User: The target is a lipocalin family protein from an unclassified Hymenobacter, possibly a single domain of it. Where does this nanobody sit on it?

Target sequence: MKLLYASLLLCSISACKPDKDAGPAIIVGRWQLTSVECYCVPSPTPNVAVEFKADGSVVFYKDNKEEARGTYAFTTGKTPCSPNDVPVLELKTSSAFPSGSPAYTIKPSELVIDYGLCVDLFRMTYRRD

Starting nanobody: QVQLVETGGGLVQPGGSLKLSCAASGSISSMFLLGWYRQAPGKQRELVATMIGSFYQNSEDSVKGRFTISRDNAKNTVYLQMNSLKPEDTAVYYCNAIDFKGYPRYYWGQGTQVTVSS

Here is the predicted structure of the unmutated complex.
Amino acid sequence: MKLLYASLLLCSISACKPDKDAGPAIIVGRWQLTSVECYCVPSPTPNVAVEFKADGSVVFYKDNKEEARGTYAFTTGKTPCSPNDVPVLELKTSSAFPSGSPAYTIKPSELVIDYGLCVDLFRMTYRRD
Amino acid sequence: QVQLVETGGGLVQPGGSLKLSCAASGSISSMFLLGWYRQAPGKQRELVATMIGSFYQNSEDSVKGRFTISRDNAKNTVYLQMNSLKPEDTAVYYCNAIDFKGYPRYYWGQGTQVTVSS
Repeated sequence: MKLLYASLLLCSISACKPDKDAGPAIIVGRWQLTSVECYCVPSPTPNVAVEFKADGSVVFYKDNKEEARGTYAFTTGKTPCSPNDVPVLELKTSSAFPSGSPAYTIKPSELVIDYGLCVDLFRMTYRRD
Repeated sequence: QVQLVETGGGLVQPGGSLKLSCAASGSISSMFLLGWYRQAPGKQRELVATMIGSFYQNSEDSVKGRFTISRDNAKNTVYLQMNSLKPEDTAVYYCNAIDFKGYPRYYWGQGTQVTVSS
């Protein structure tokens, strides 16, 4: 049979999906809150940390005690600051840690989660622990 | 849609205390920016206290140490505990909540009068 042998191999290529749906693996780890920018009464930055685990769970700490748990996922969606779908960090947590689908920026040692500073909400900046 | 109704205002002597309540007609458990504002006669409305989740709260300098914002998610209620009241605290007090599920939704109450006089 001179059927294109490569065609059967291309069917297995379904495992070659772009990694952009998987989201940035560098979020995994523990991050210490370093600032909150908000339309709010200014206060000293609280002792808050967030831990993103490889299994998709997230743990929130206040004063070194676990305060809440949840799940996270990378997806696309609209934000108060963008009329078009953009990459968002979907958070499903208790009321102790803000839920929603904020925009984000991740660098090796800096995580920014923006709930809508452009519309006078708030933006949280973390440093890797 | 959430509606907010403030209660607990009234007449109080200087040095007294009041606890304001802001009852919500829907769940506030996902609301992550809560605030109390006040407006004295002839003045602009001013932010008094803010709460984000359970981890970030503060009060304006003029009321710091005297006023504390809190919430009870089971009762769908936001509170403002006001201690050591002064005549300059006389104002209409408004609660505010911002719910964020993709888009911000802003909710305001109609206000409750607090009068502090000797």

Reply: The modelled site spans strands bearing the hydrophobic target residues V36, V48, F122 and M124, along with nearby loops, including the stretch from Y39 to P46. Both chains are numbered sequentially, without an antibody scheme. Every structure and binding outcome here is a prediction from a modelled interface, not a measurement.

User: Call the best design so far the template. Its CDR2 residue I52 rests against target F122. Assume the swap I52Q is introduced. Is binding predicted to drop?

Reply: Yes, it is predicted to drop sharply, and no reliable pose emerges. A polar amide is probably a poor partner for that aromatic ring.

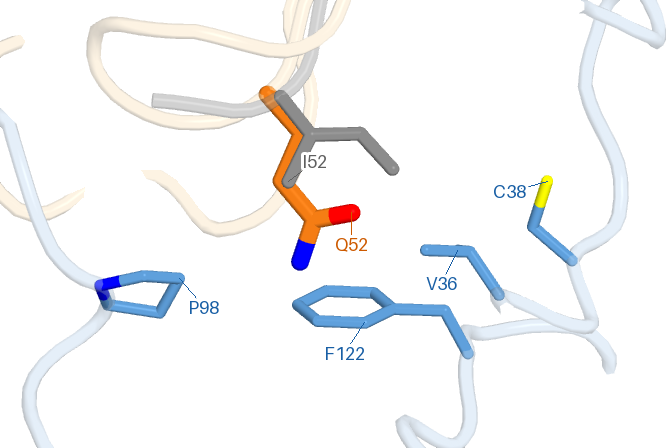
I52Q overlaid on the template's pose near target C38 and F122, with the old side chain gray, the new one orange and target residues blue. Here and below, any dashes link polar atoms that lie close in one sampled model; some don't hold up in repeat predictions, and the text doesn't count them.

User: F55, also in CDR2, touches target V48, P98 and M124. How does F55V affect recognition?

Reply: Predicted recognition suffers badly, and the nanobody cannot be placed with confidence. Valine may be too short to fill this hydrophobic patch.

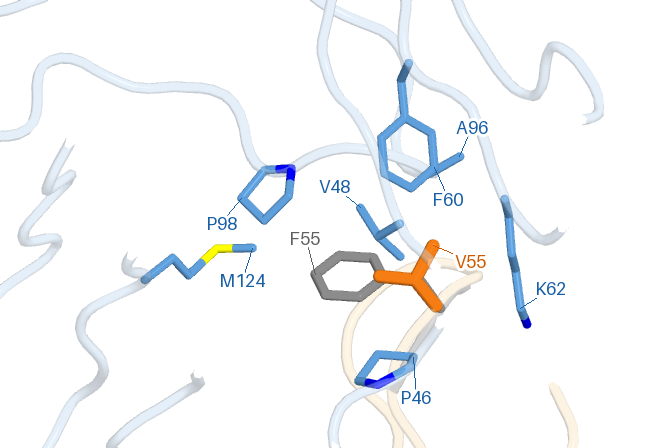
F55V overlaid on the template's pose, with target V48, P98 and M124.

User: The binder's L33, in CDR1, only grazes target Y39 and L121. Does L33I make it a weaker binder?

Reply: No, predicted binding is about the same, so the template stays. Isoleucine meets target L121 and F122, and binder I52 reaches target C38, but these extra contacts bring no clear benefit.

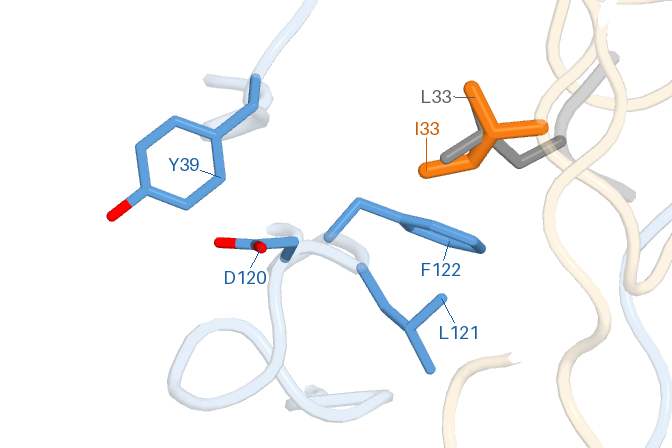
L33I beside target Y39, L121 and F122.

User: F32 in CDR1 lies against target P98, Y115 and F122. Is the F32L variant a stronger binder than the template?

Reply: Yes, it is predicted to be stronger and becomes the template. Leucine touches target A96, L121 and F122. Binder S29 gains a backbone hydrogen bond with target A96, and binder I52 reaches target F97 and M124, though some packing is lost elsewhere. The smaller side chain may let the loops settle more snugly.

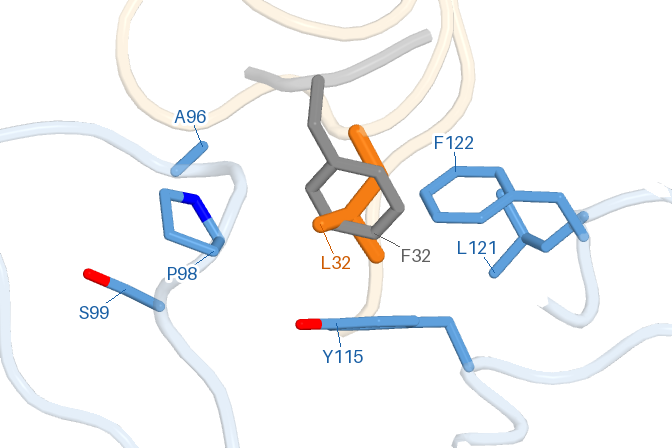
F32L among target A96, P98, Y115, L121 and F122.

User: N58 in CDR2 contacts target V41 and S43 and hydrogen-bonds to the backbone of target P42. Is N58Y likely to reinforce the interaction?

Reply: No, it is predicted to undermine it severely, leaving no dependable pose. The bulky ring may crowd this target loop while sacrificing the amide's hydrogen bond.

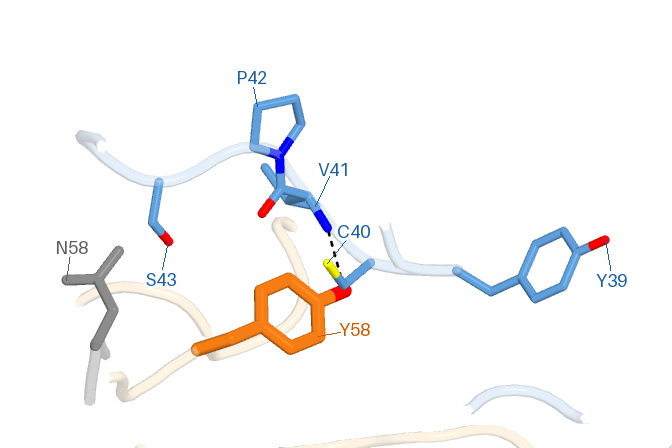
N58Y beside target V41, P42 and S43.

User: T50 in CDR2 touches target C40 and hydrogen-bonds to the backbone of target V41. Consider T50P. Does it raise, lower or preserve binding?

Reply: It lowers predicted binding greatly, with no convincing placement. Proline lacks the hydroxyl and could also distort the nanobody's backbone.

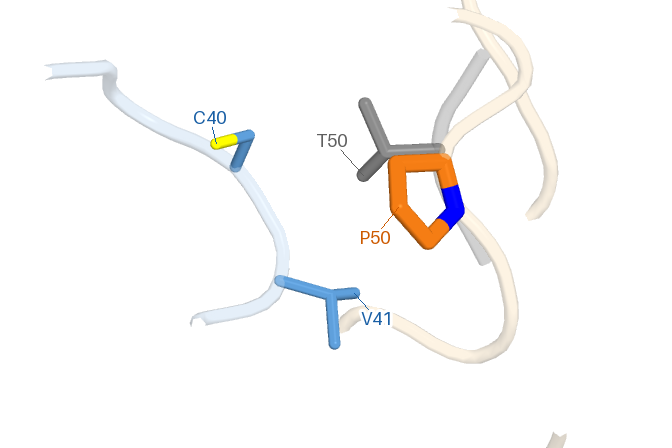
T50P overlaid on the template's pose, with target C40 and V41.

User: Binder L32 contacts target A96, L121 and F122, and binder L33 now touches that F122 too. Assume L32I and L33I come together. Is binding predicted to drop?

Reply: Yes, it is predicted to drop. Both isoleucines meet target L121 and F122, but binder T50 loses its hold on target C40 and V41. Adjacent beta-branched residues may shift how the nanobody sits.

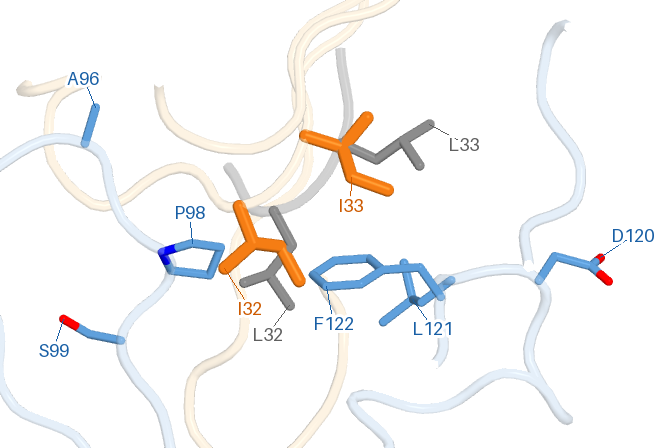
L32I and L33I near target A96, L121 and F122.

User: Binder S29 shares a backbone hydrogen bond with target A96. Binder F55 contacts target V48, F60, K62, E67, F97 and P98, while binder Y56 lies against target V36, C40 and P46 and hydrogen-bonds to target V41 and S43. What do S29N, F55I and Y56T do to recognition?

Reply: Recognition is predicted to suffer heavily, and no trustworthy pose remains. Removing two well-packed rings is a plausible cause, though this round cannot separate the swaps.

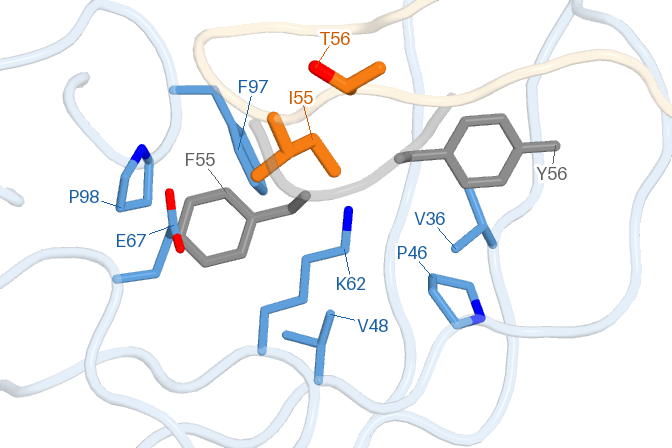
F55I and Y56T overlaid on the template's pose, with target V36, P46, V48 and F97.

User: S30 in CDR1 just brushes target A96. Does S30A weaken binding?

Reply: No, computed binding is essentially unchanged, and the template stays. Alanine brushes the same residue, suggesting that the hydroxyl contributes little.

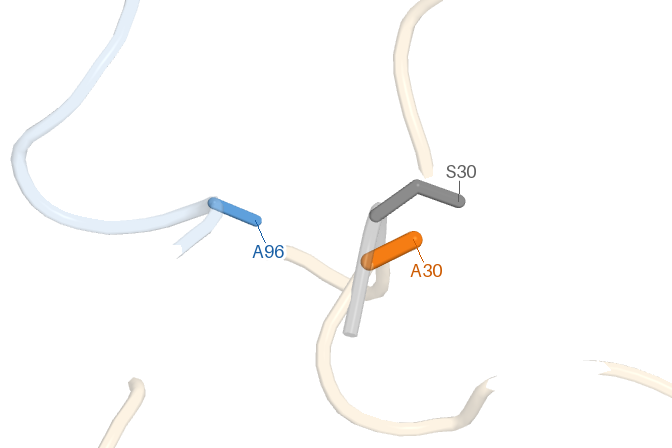
S30A beside target A96.

User: Binder L32 touches target A96, L121 and F122, binder S54 hydrogen-bonds to target K62 and E67, and P104 in CDR3 touches target V119. Is a variant with L32I, S54T and P104R stronger than the template?

Reply: No, it is predicted to be about equivalent and is not kept. Isoleucine meets target Y115 and F122, threonine retains the bond to target E67, and arginine finds no lasting partner. Gains and losses may cancel.

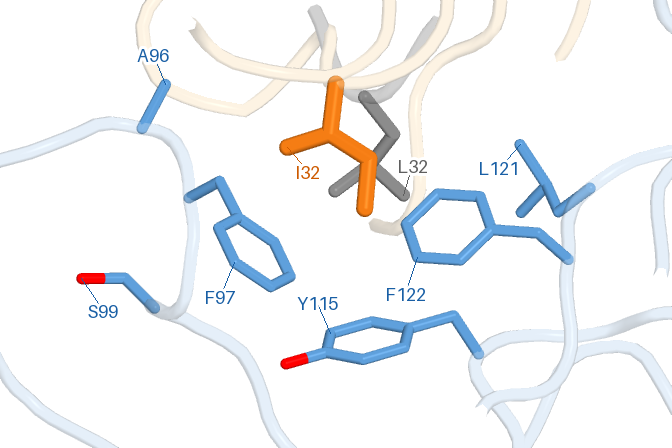
L32I among target A96, Y115, L121 and F122.

User: G53 in CDR2 hardly reaches target F97, and binder P104 rests on target V119. Are G53L and P104V likely to reinforce the interaction?

Reply: Yes, the modelled interaction is reinforced, and both swaps enter the template. Leucine nestles against target P98, F122 and M124, while valine meets target P80. Filling hydrophobic space that glycine leaves empty could explain the gain, but neither swap is tested alone.

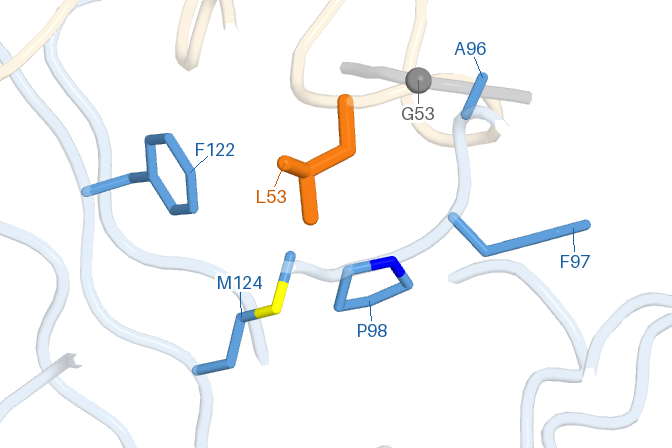
G53L among target F97, P98, F122 and M124.

User: F100 in CDR3 lies along target K78, T79 and P80. Consider F100T. Does it raise, lower or preserve binding?

Reply: It lowers predicted binding. Of those partners, threonine keeps only target P80, probably because it is too small to span the loop as the ring does.

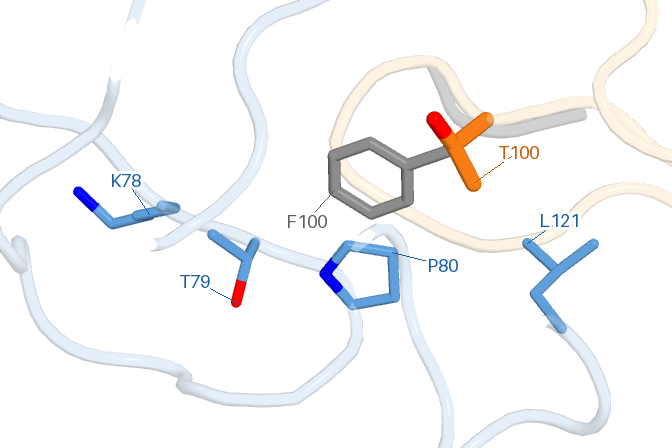
F100T beside target K78, T79 and P80.

User: Binder F55 now touches target V48, K62, F97 and M124. Assume F55V is introduced into this template. Is binding predicted to drop?

Reply: Yes, it is predicted to drop, though less steeply than in the earlier round. Valine retains target V48, F97 and M124 but no longer packs against target K62. Binder L53 may now help anchor the loop and cushion the loss of the ring.

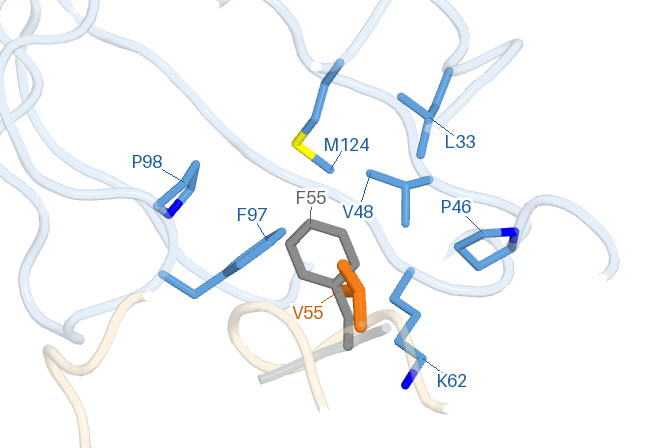
F55V among target V48, K62, F97 and M124.

User: Binder T50 holds target C40 and V41, binder F55 sits in the patch around target V48, and binder F100 covers target K78 to P80. How does recognition respond to T50W, F55M and F100K?

Reply: Predicted recognition suffers greatly, with no credible pose. Tryptophan may crowd the target loop while the other swaps remove aromatic packing, but their separate effects are unknown.

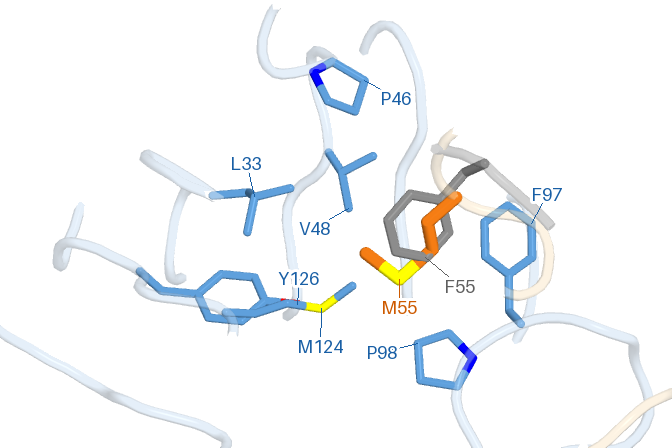
F55M overlaid on the template's pose, with target V48, F97 and M124.

User: Binder L33 skims target Y39, C40, D120 and L121. Binder N58 contacts target V41 to S43, bonding to the backbone of target P42, and I98 in CDR3 touches target L121. Do L33T, N58S and I98V make a weaker binder?

Reply: No, a stronger one is predicted, and all three join the template. Threonine meets target F122, and valine keeps target L121. Serine touches target C40 and hydrogen-bonds to the backbone of target V41, while binder T50 loses its own bond there. Smaller side chains may allow a closer fit, though no single swap can take the credit.

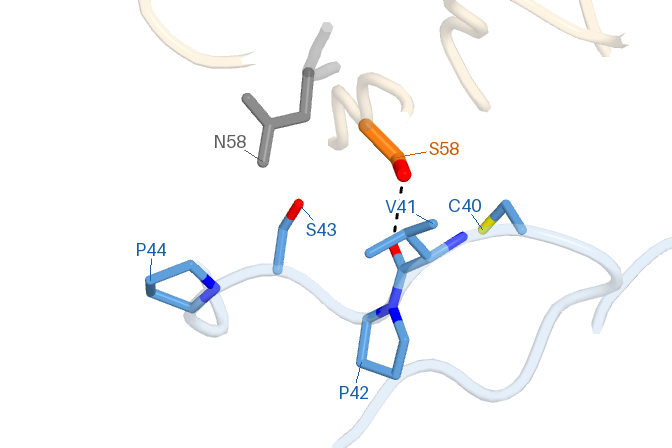
N58S beside target C40, V41, P42 and S43.

User: Binder L53 contacts target P98, Y115, F122 and M124. Binder Y56 touches target V36, S43 and P46, bonding to that serine's backbone. Is the variant with L53K and Y56N stronger than the template?

Reply: No, it is predicted to be far weaker, and its placement is uncertain. Lysine would bring a charge into a hydrophobic patch, and asparagine probably cannot match tyrosine's reach.

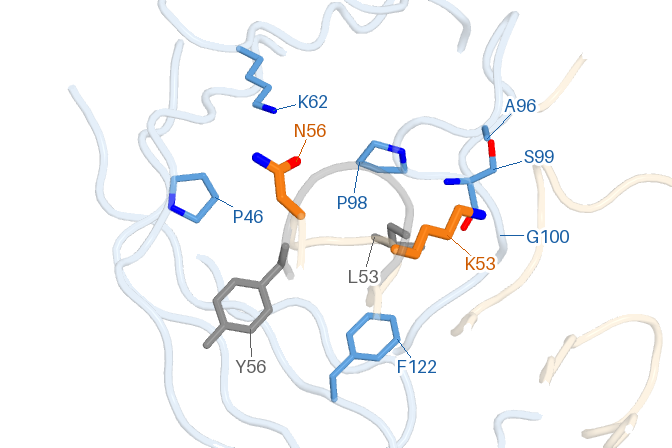
Y56N and L53K overlaid on the template's pose, with target P46, P98 and F122.

User: Binder Y56 has those same contacts, binder S58 holds target C40 and V41, and binder V104 touches target P80 and L121. Are Y56N, S58D and V104S likely to reinforce the interaction?

Reply: No, they are expected to undermine it badly, and no reliable pose is found. Lost hydrophobic packing and a negative charge near the target's backbone carbonyls could both contribute.

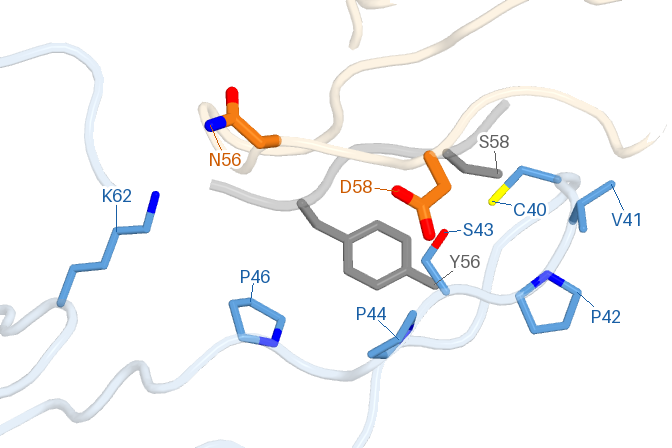
Y56N and S58D overlaid on the template's pose, with target C40, V41, S43 and P46.

User: Which design comes out best overall?

Reply: The template carrying F32L, L33T, G53L, N58S, I98V and P104V. It is predicted to bind far better than the starting nanobody, with a confidently modelled interface.

Final sequence: QVQLVETGGGLVQPGGSLKLSCAASGSISSMLTLGWYRQAPGKQRELVATMILSFYQSSEDSVKGRFTISRDNAKNTVYLQMNSLKPEDTAVYYCNAVDFKGYVRYYWGQGTQVTVSS

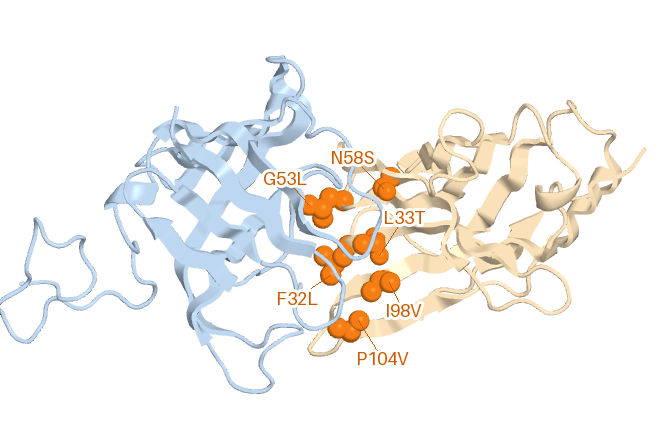
The whole final complex, with the target pale blue, the binder pale orange and side chains that differ from the start as orange spheres.

User: What does this target want from a binder?

Reply: The predictions favor hydrophobic cover over target P98, Y115, F122 and M124, supplied by binder L32, I52 and L53. They also favor aromatic rings: binder F55 against target V48 and F97, binder Y56 against target V36 and P46, and binder F100 along target K78 to P80. Beside target C40 and V41, they favor small, neutral hydroxyl side chains, binder T50 and S58. Binder T33, V98 and V104 complete the packing around target F122, L121 and P80. Support for those three, and for binder L53, Y56 and S58, comes only from combined swaps.

On the binder, the predictions argue against a polar residue at 52, smaller side chains at 55 or 100, proline at 50 and a bulky ring at 58. Less directly, they disfavor shortening Y56, tryptophan at 50, and charges at 53, 58 or 100.